The target is a DUF4258 domain-containing protein from unclassified Candidatus Rokubacteria.

Target sequence: MILCVEPIRFTRHARNRMRRYRIGDALAEDAVRSADWEEPTVSGRLNCWKRVAERFLRVTVREEPERIVVISAVFKRQPPAGSAHP

Starting nanobody, numbered sequentially along its chain: QVQLQESGGGLVQAGGSLRLSCAASGNIYDIRTMGWYRQAPGKERELVAGINSGGRALYADSVKGRFTISRDNAKNTVYLQMNSLKPEDTAVYYCAVAARSRDYGGRLLLYWGQGTQVTVSS

Folding the sequences together gives this model.
Amino acid sequence: MILCVEPIRFTRHARNRMRRYRIGDALAEDAVRSADWEEPTVSGRLNCWKRVAERFLRVTVREEPERIVVISAVFKRQPPAGSAHP
Amino acid sequence: QVQLQESGGGLVQAGGSLRLSCAASGNIYDIRTMGWYRQAPGKERELVAGINSGGRALYADSVKGRFTISRDNAKNTVYLQMNSLKPEDTAVYYCAVAARSRDYGGRLLLYWGQGTQVTVSS
Repeated sequence: MILCVEPIRFTRHARNRMRRYRIGDALAEDAVRSADWEEPTVSGRLNCWKRVAERFLRVTVREEPERIVVISAVFKRQPPAGSAHP
Repeated sequence: QVQLQESGGGLVQAGGSLRLSCAASGNIYDIRTMGWYRQAPGKERELVAGINSGGRALYADSVKGRFTISRDNAKNTVYLQMNSLKPEDTAVYYCAVAARSRDYGGRLLLYWGQGTQVTVSS
């Protein structure tokens, strides 16, 4: 495994969601760097999922050439639902 | 092109077991996460179990303790051992693999199998 060292940045929307859901920076970064499940989306973003106790943390990122930008973070009670099958 | 070949579905009585397999092949150089979703009639597709490249598994609460996911990285194959099956487990099970292919500039994409029916009779 090549360790990813790109800096992680947070959008204002992500910060607002993290405050609302009481998600700390370290937990969100852990989900990004060592996700339990990685789900590329049809929009070209990536959902990084991590089980946290009885909940599932979903951190949505946009990969850029020199950084990873966290777009959103939210706790879910259920694991991810799949995209519509073609 | 990336191809996923699923096997192992079928009809089984409640309390029984099945083992699903999914082998990924084609122009792949980096397989990240592998796993299964399922979809029952009238329900949304849900992740059942996933396993990352380091072997850490994630399970839906409804299957934890009954299903075991594992992978063989040398064969690019993921397995789902389904024990203590219940009628509620009846669904089409879809293999899903997040991987990078040389064909798409190295983008991480989610590839899907065609699905295999699992039917658990009471």

All structures and binding effects here are model predictions, and experiments might show something different.

## Variant 1: G50Y

The binder's Gly50, in CDR2, only grazes target Trp37. Were the binder to carry G50Y, how would it fare against its parent, the starting design?

Prediction: Likely far worse. No reliable pose emerges. An aromatic ring might pair well with tryptophan, but there is probably no room for one here.

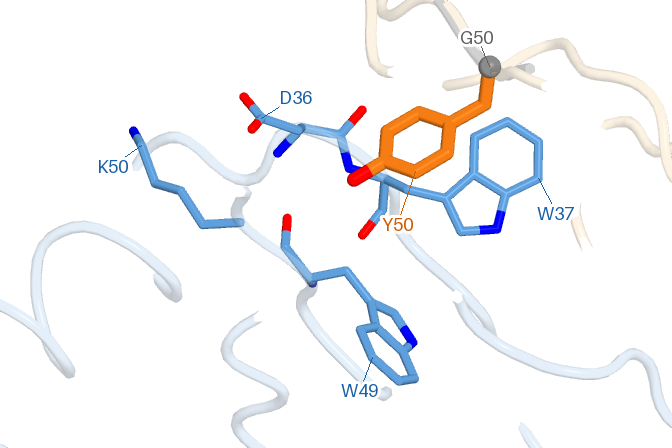
G50Y on the parent's pose near target Asp36, Trp37, Trp49 and Lys50, with the old side chain gray, the new one orange and target residues blue. Here and below, any dashes link polar atoms that lie close in one sampled model; only those that persist from model to model count as bonds in the text.

## Variant 2: I51W

Next along CDR2, Ile51 also makes only glancing contact with target Trp37. Is I51W favourable or unfavourable for binding?

Prediction: Strongly unfavourable. The complex cannot be placed with confidence. This position usually faces into a nanobody's core, so tryptophan may distort the loop's base.

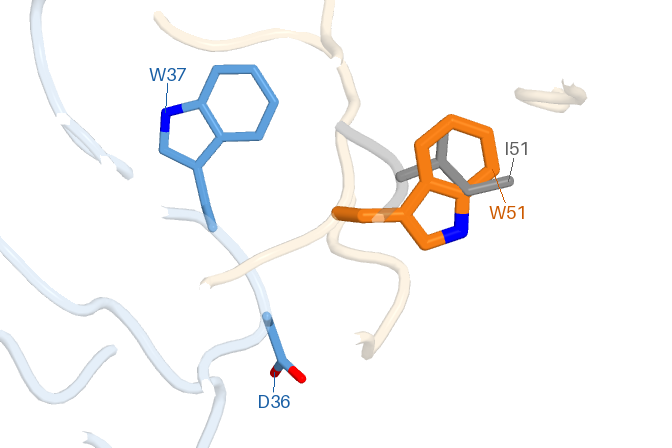
I51W on the parent's pose, near target Asp36 and Trp37.

## Variant 3: A96T

Ala96, at the base of the binder's CDR3, rests against target Trp37. What does A96T do to binding?

Prediction: It weakens binding, and the pose becomes uncertain. Threonine's branched, polar side chain may crowd a ring that alanine's methyl group accommodates.

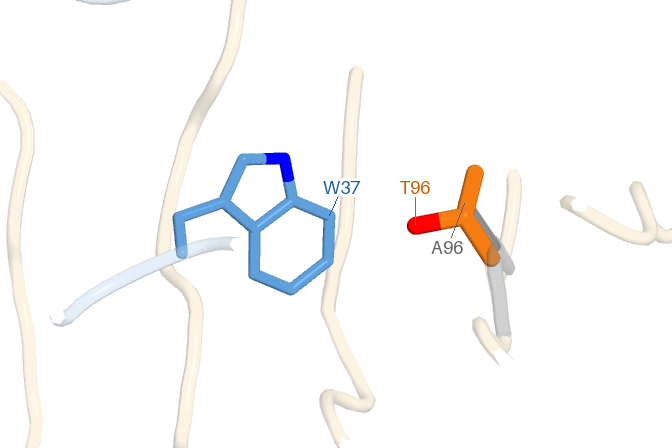
A96T on the parent's pose, beside target Trp37.

## Variant 4: G50R

Arginine is long, flexible and positive. With G50R replacing the binder glycine that grazes target Trp37, how would the design compare with the parent?

Prediction: Likely much worse, with no dependable pose. Although the target has acidic residues nearby, lack of space probably outweighs any attraction.

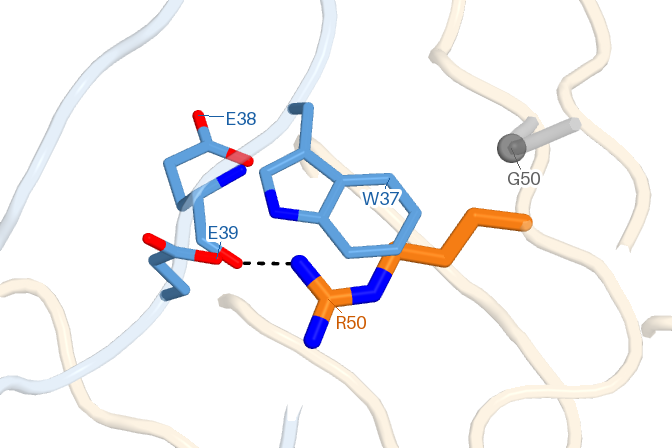
G50R near target Trp37, Glu38 and Glu39.

## Variant 5: T33N

In CDR1, Thr33 lies against target Trp37 and Glu38 and hydrogen-bonds to the Glu38 backbone. Does T33N help or hurt binding?

Prediction: It helps greatly, and this variant becomes the parent. Asn33 keeps the same contacts. Elsewhere, binder Leu58 gains packing with target Arg51, while binder Arg45 loses its backbone-to-backbone bond and packing with target Gly82, and binder Arg56 stops packing against target Asp36. These shifts do not explain so large a gain; perhaps the amide meets the target backbone at a better angle.

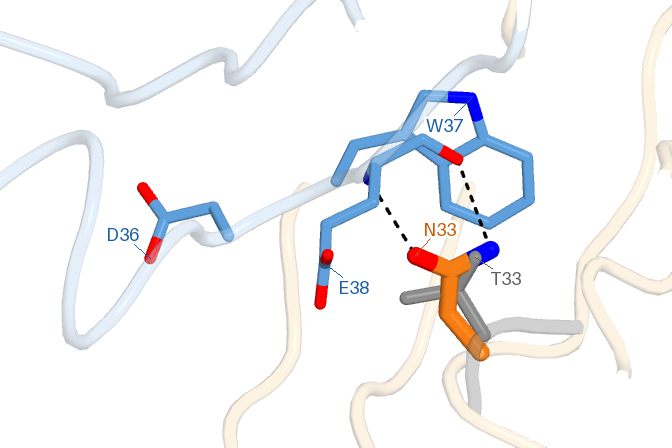
T33N beside target Asp36, Trp37 and Glu38.

## Variant 6: R32S

The neighbouring Arg32 in CDR1 lies along target Glu38 and forms a salt bridge with it. What does R32S do to binding?

Prediction: It weakens binding, so Arg32 stays. Serine hydrogen-bonds to Glu38 but supplies neither the charge nor the long packing surface, which probably accounts for the loss. Binder Asn33 also stops packing against Glu38, and binder Leu47 loses its backbone bond to target Pro80.

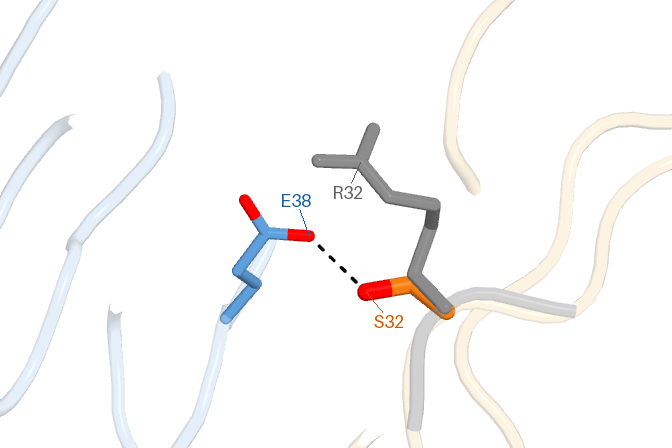
R32S beside target Glu38.

## Variant 7: Y29S

Tyr29, also in CDR1, has no lasting contact with the target. How would a binder carrying Y29S fare against the parent?

Prediction: Likely on par, and the swap is not kept. Serine makes no stable contact either, which suggests that the ring contributes little to this interface.

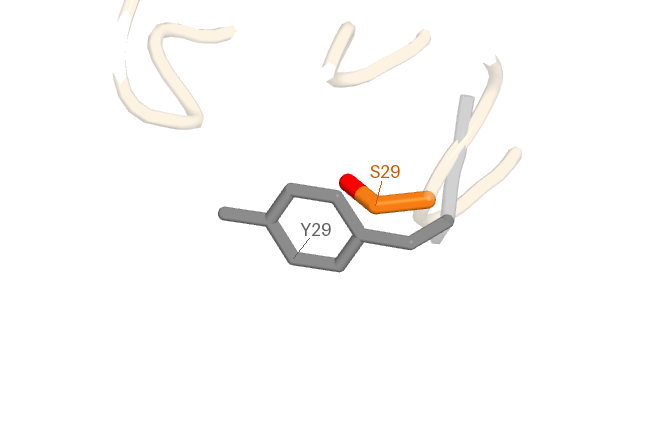
Y29S, with no target residue close enough to draw.

## Variant 8: G105S

Gly105 sits in CDR3 and makes no consistent contact with the target. Is G105S favourable or unfavourable?

Prediction: Strongly unfavourable, with no trustworthy pose. Contacts offer no explanation. Glycine can adopt backbone angles that other residues resist, and the loop may need that freedom.

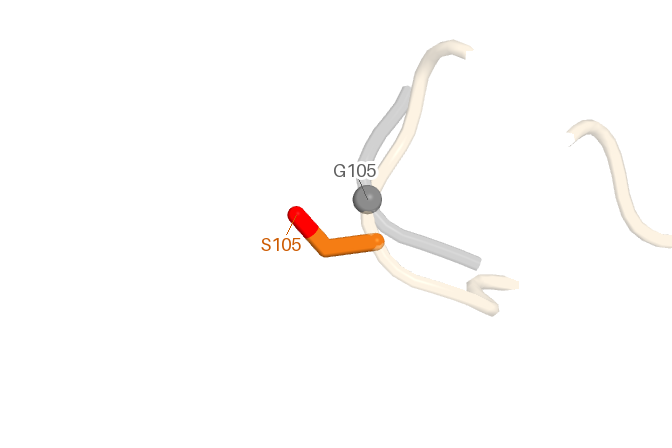
G105S on the parent's pose, with no target residue close enough to draw.

## Variant 9: G50N

Asparagine is neutral, and smaller than tyrosine or arginine. What does G50N, at the binder's glancing contact with target Trp37, do to binding?

Prediction: It weakens binding sharply, and no pose is convincing. Even a modest side chain appears to be too much here.

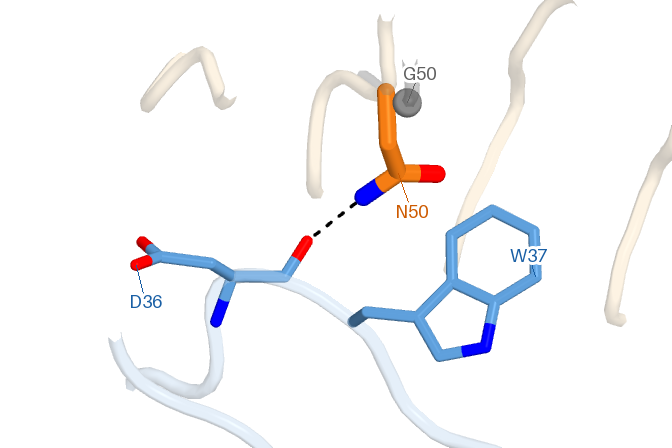
G50N near target Asp36 and Trp37.

## Variant 10: G35S

Gly35, at the end of the binder's CDR1, also just brushes target Trp37. Were the binder to carry G35S, how would it compare with the parent?

Prediction: Likely far worse. The model finds no secure placement. Like Gly50, this glycine may serve by leaving space for the target's tryptophan.

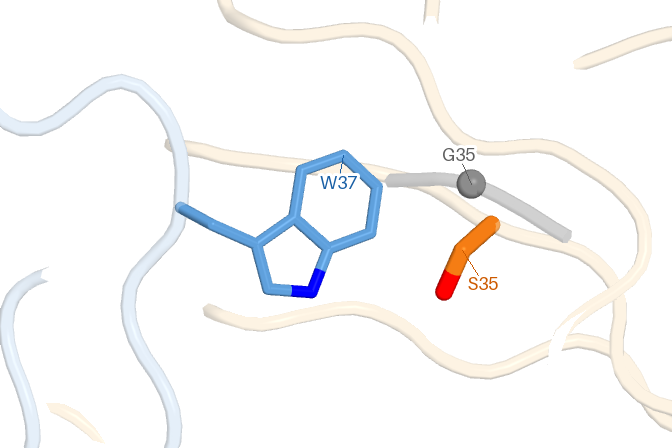
G35S beside target Trp37.

## Variant 11: A98G

Ala98 in CDR3 lightly touches target Glu38 and Pro40. Is removing its methyl group, through A98G, favourable or unfavourable?

Prediction: Favourable, and the new parent carries both T33N and A98G. Gly98 itself has no steady contact, but binder Tyr37 gains a hydrogen bond to target Glu39, and binder Leu108 trades packing on target Pro40 for packing on Glu39. The extra room or flexibility may let these neighbours settle against the target's strand.

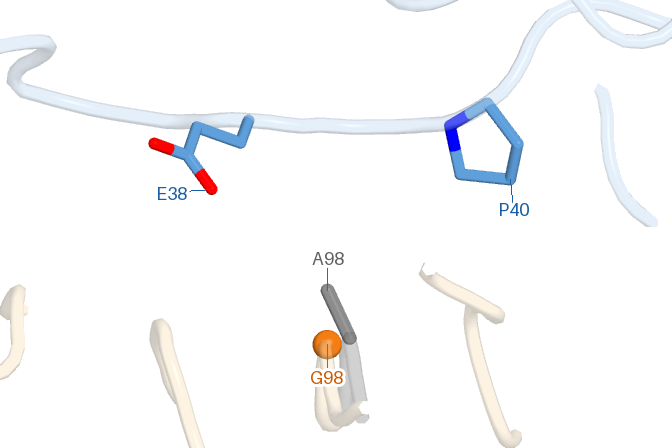
A98G near target Glu38 and Pro40.

## Variant 12: N33L

The parent's Asn33 rests against target Trp37 and hydrogen-bonds to the Glu38 backbone. What does N33L do to binding?

Prediction: It greatly weakens binding and leaves the pose unresolved. Leucine resembles asparagine in size, but its side chain cannot hydrogen-bond, which is a plausible part of the cost.

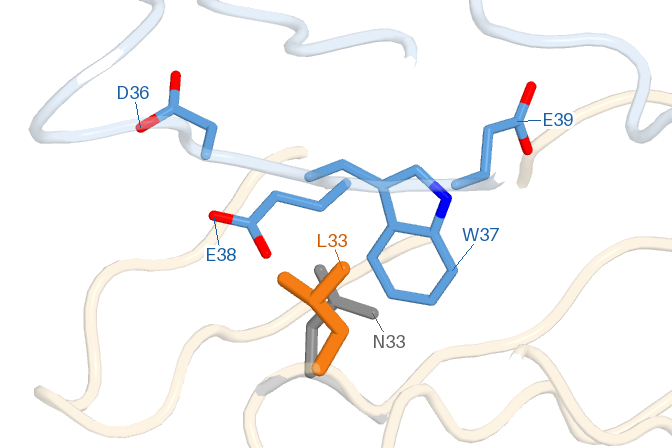
N33L on the parent's pose, near target Asp36, Trp37, Glu38 and Glu39.

## Variant 13: G105S with Gly98 present

Gly105 still has no steady target contact, but CDR3 now includes Gly98. How would G105S fare against this parent?

Prediction: Likely worse, though by less than before. Ser105 makes no stable contact, and binder Tyr37 and Leu108 lose their recently gained contacts with target Glu39. This fits the idea that position 105 acts through the loop's shape.

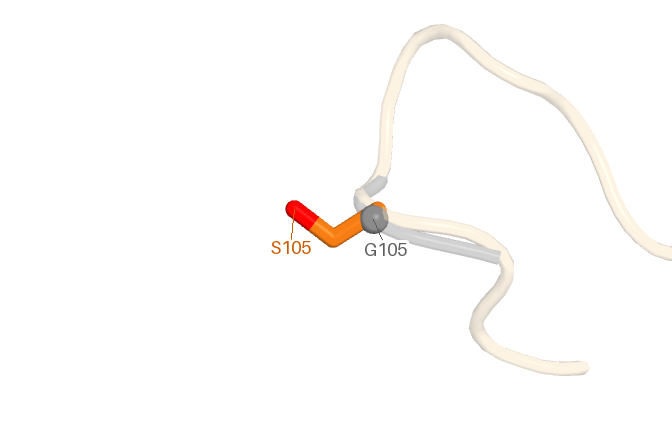
G105S, with no target residue close enough to draw.

## Variant 14: L108S

Leu108 in CDR3 nestles against target Glu38, Glu39 and Leu46. Does L108S help or hurt binding?

Prediction: It hurts badly. Serine only skims target Pro40 and Glu63. Leucine probably matters because it covers both Leu46 and the nonpolar stems of the glutamates, which a short polar side chain cannot do.

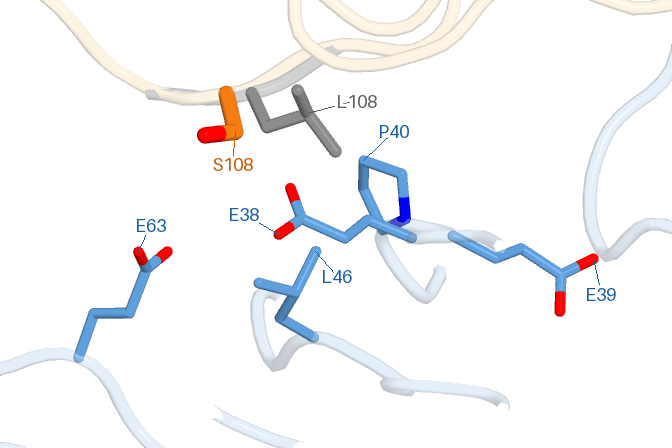
L108S near target Glu38, Glu39, Pro40, Leu46 and Glu63.

## Variant 15: R56K

Arg56 in CDR2 forms a salt bridge with target Asp36, but also sits near the positive target Lys50. What does R56K do to binding?

Prediction: Nothing notable; binding holds steady, and the parent keeps arginine. Lysine preserves the salt bridge and avoids the close approach to Lys50, with no evident benefit. Either positive side chain seems adequate.

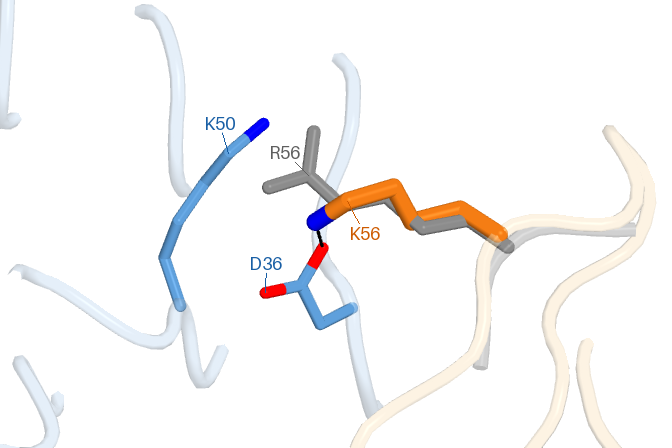
R56K near target Asp36 and Lys50.

## Variant 16: N33M

Methionine is flexible and often packs well against aromatic rings. With N33M replacing the binder residue that touches target Trp37 and bonds to the Glu38 backbone, how would the design fare?

Prediction: Likely far worse than the parent, with no credible pose. As with leucine, nonpolar bulk seems a poor substitute for the amide.

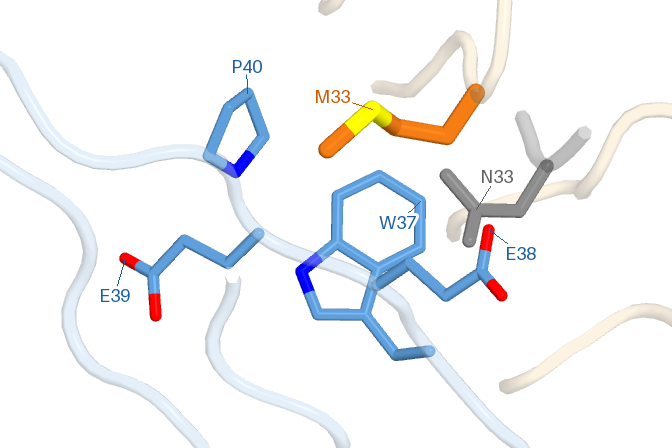
N33M near target Trp37, Glu38, Glu39 and Pro40.

## Variant 17: N33T

N33T restores the binder's original threonine while keeping Gly98. Is this swap of Asn33, which contacts target Trp37 and the Glu38 backbone, favourable or unfavourable?

Prediction: Strongly unfavourable, and the pose is no longer well defined. Threonine made the backbone hydrogen bond in the starting design, so the ability to bond cannot be the whole story. Asparagine's shape and reach probably matter too.

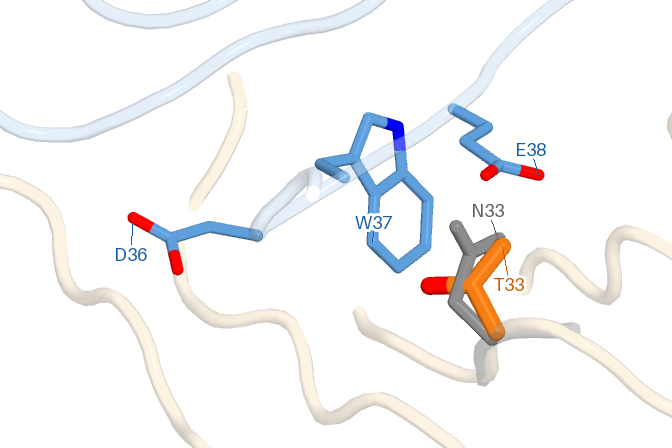
N33T on the parent's pose, near target Asp36, Trp37 and Glu38.

## Variant 18: G50D

G50D puts a short, negative side chain where the binder's glycine grazes target Trp37. What does it do to binding?

Prediction: It weakens binding severely. The nanobody adopts a different pose, in which Asp50 packs against target Arg51 and forms a salt bridge with it. That pairing apparently cannot make up for leaving the original arrangement.

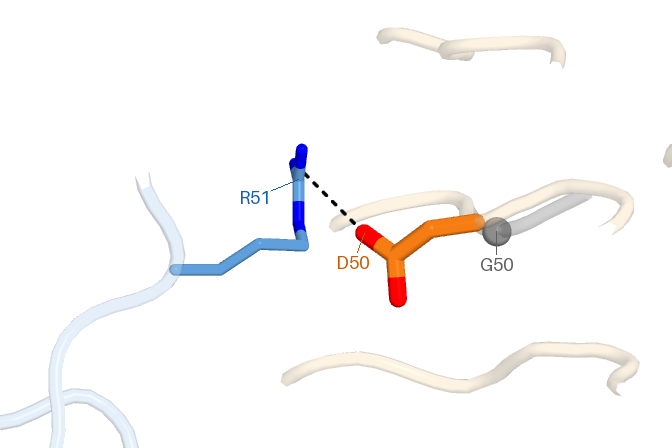
G50D near target Arg51, with the old binder laid onto the new pose.

## What the target wants

The best design carries T33N and A98G. It is predicted to bind far better than the start, with moderate confidence in the modelled interface.

Final sequence: QVQLQESGGGLVQAGGSLRLSCAASGNIYDIRNMGWYRQAPGKERELVAGINSGGRALYADSVKGRFTISRDNAKNTVYLQMNSLKPEDTAVYYCAVGARSRDYGGRLLLYWGQGTQVTVSS

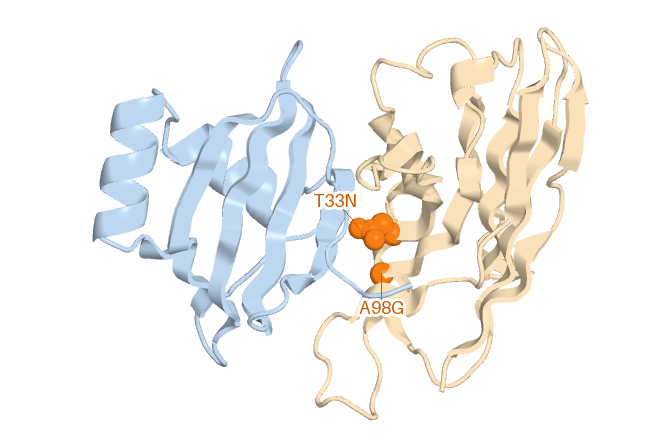
The final complex, with the target pale blue, the binder pale orange and side chains that differ from the start as orange spheres.

The predictions favour a close fit along the target strand from Asp36 to Pro40, centred on Trp37. Binder Asn33, Tyr37, Leu47 and Ala96 gather around that ring, while Gly35 and Gly50 seem to leave it room. Position 33 prefers asparagine, bonded to the target's Glu38 backbone, over threonine, leucine or methionine.

The acidic target residues favour positive partners: binder Arg32 for Glu38, and arginine or lysine at 56 for Asp36. In CDR3, the models prefer the hydrophobic Leu108 against target Glu38, Glu39 and Leu46, supported by glycines at 98 and 105.

Other modelled contacts go untested by swaps. Binder Arg100 pairs with target Glu63, and binder Asp61 with target Arg51. Binder Leu58 rests on target Phe56 and binder Leu110 on target Pro40, while framework residues Tyr37, Arg45, Leu47 and Trp112 hold the target's loop from Pro80 to Pro86.

The predictions argue against adding bulk at binder positions 35, 50, 51, 96 or 105, and against trimming Arg32 or Leu108 to serine. Against this target, a residue that makes little contact may still need to stay small.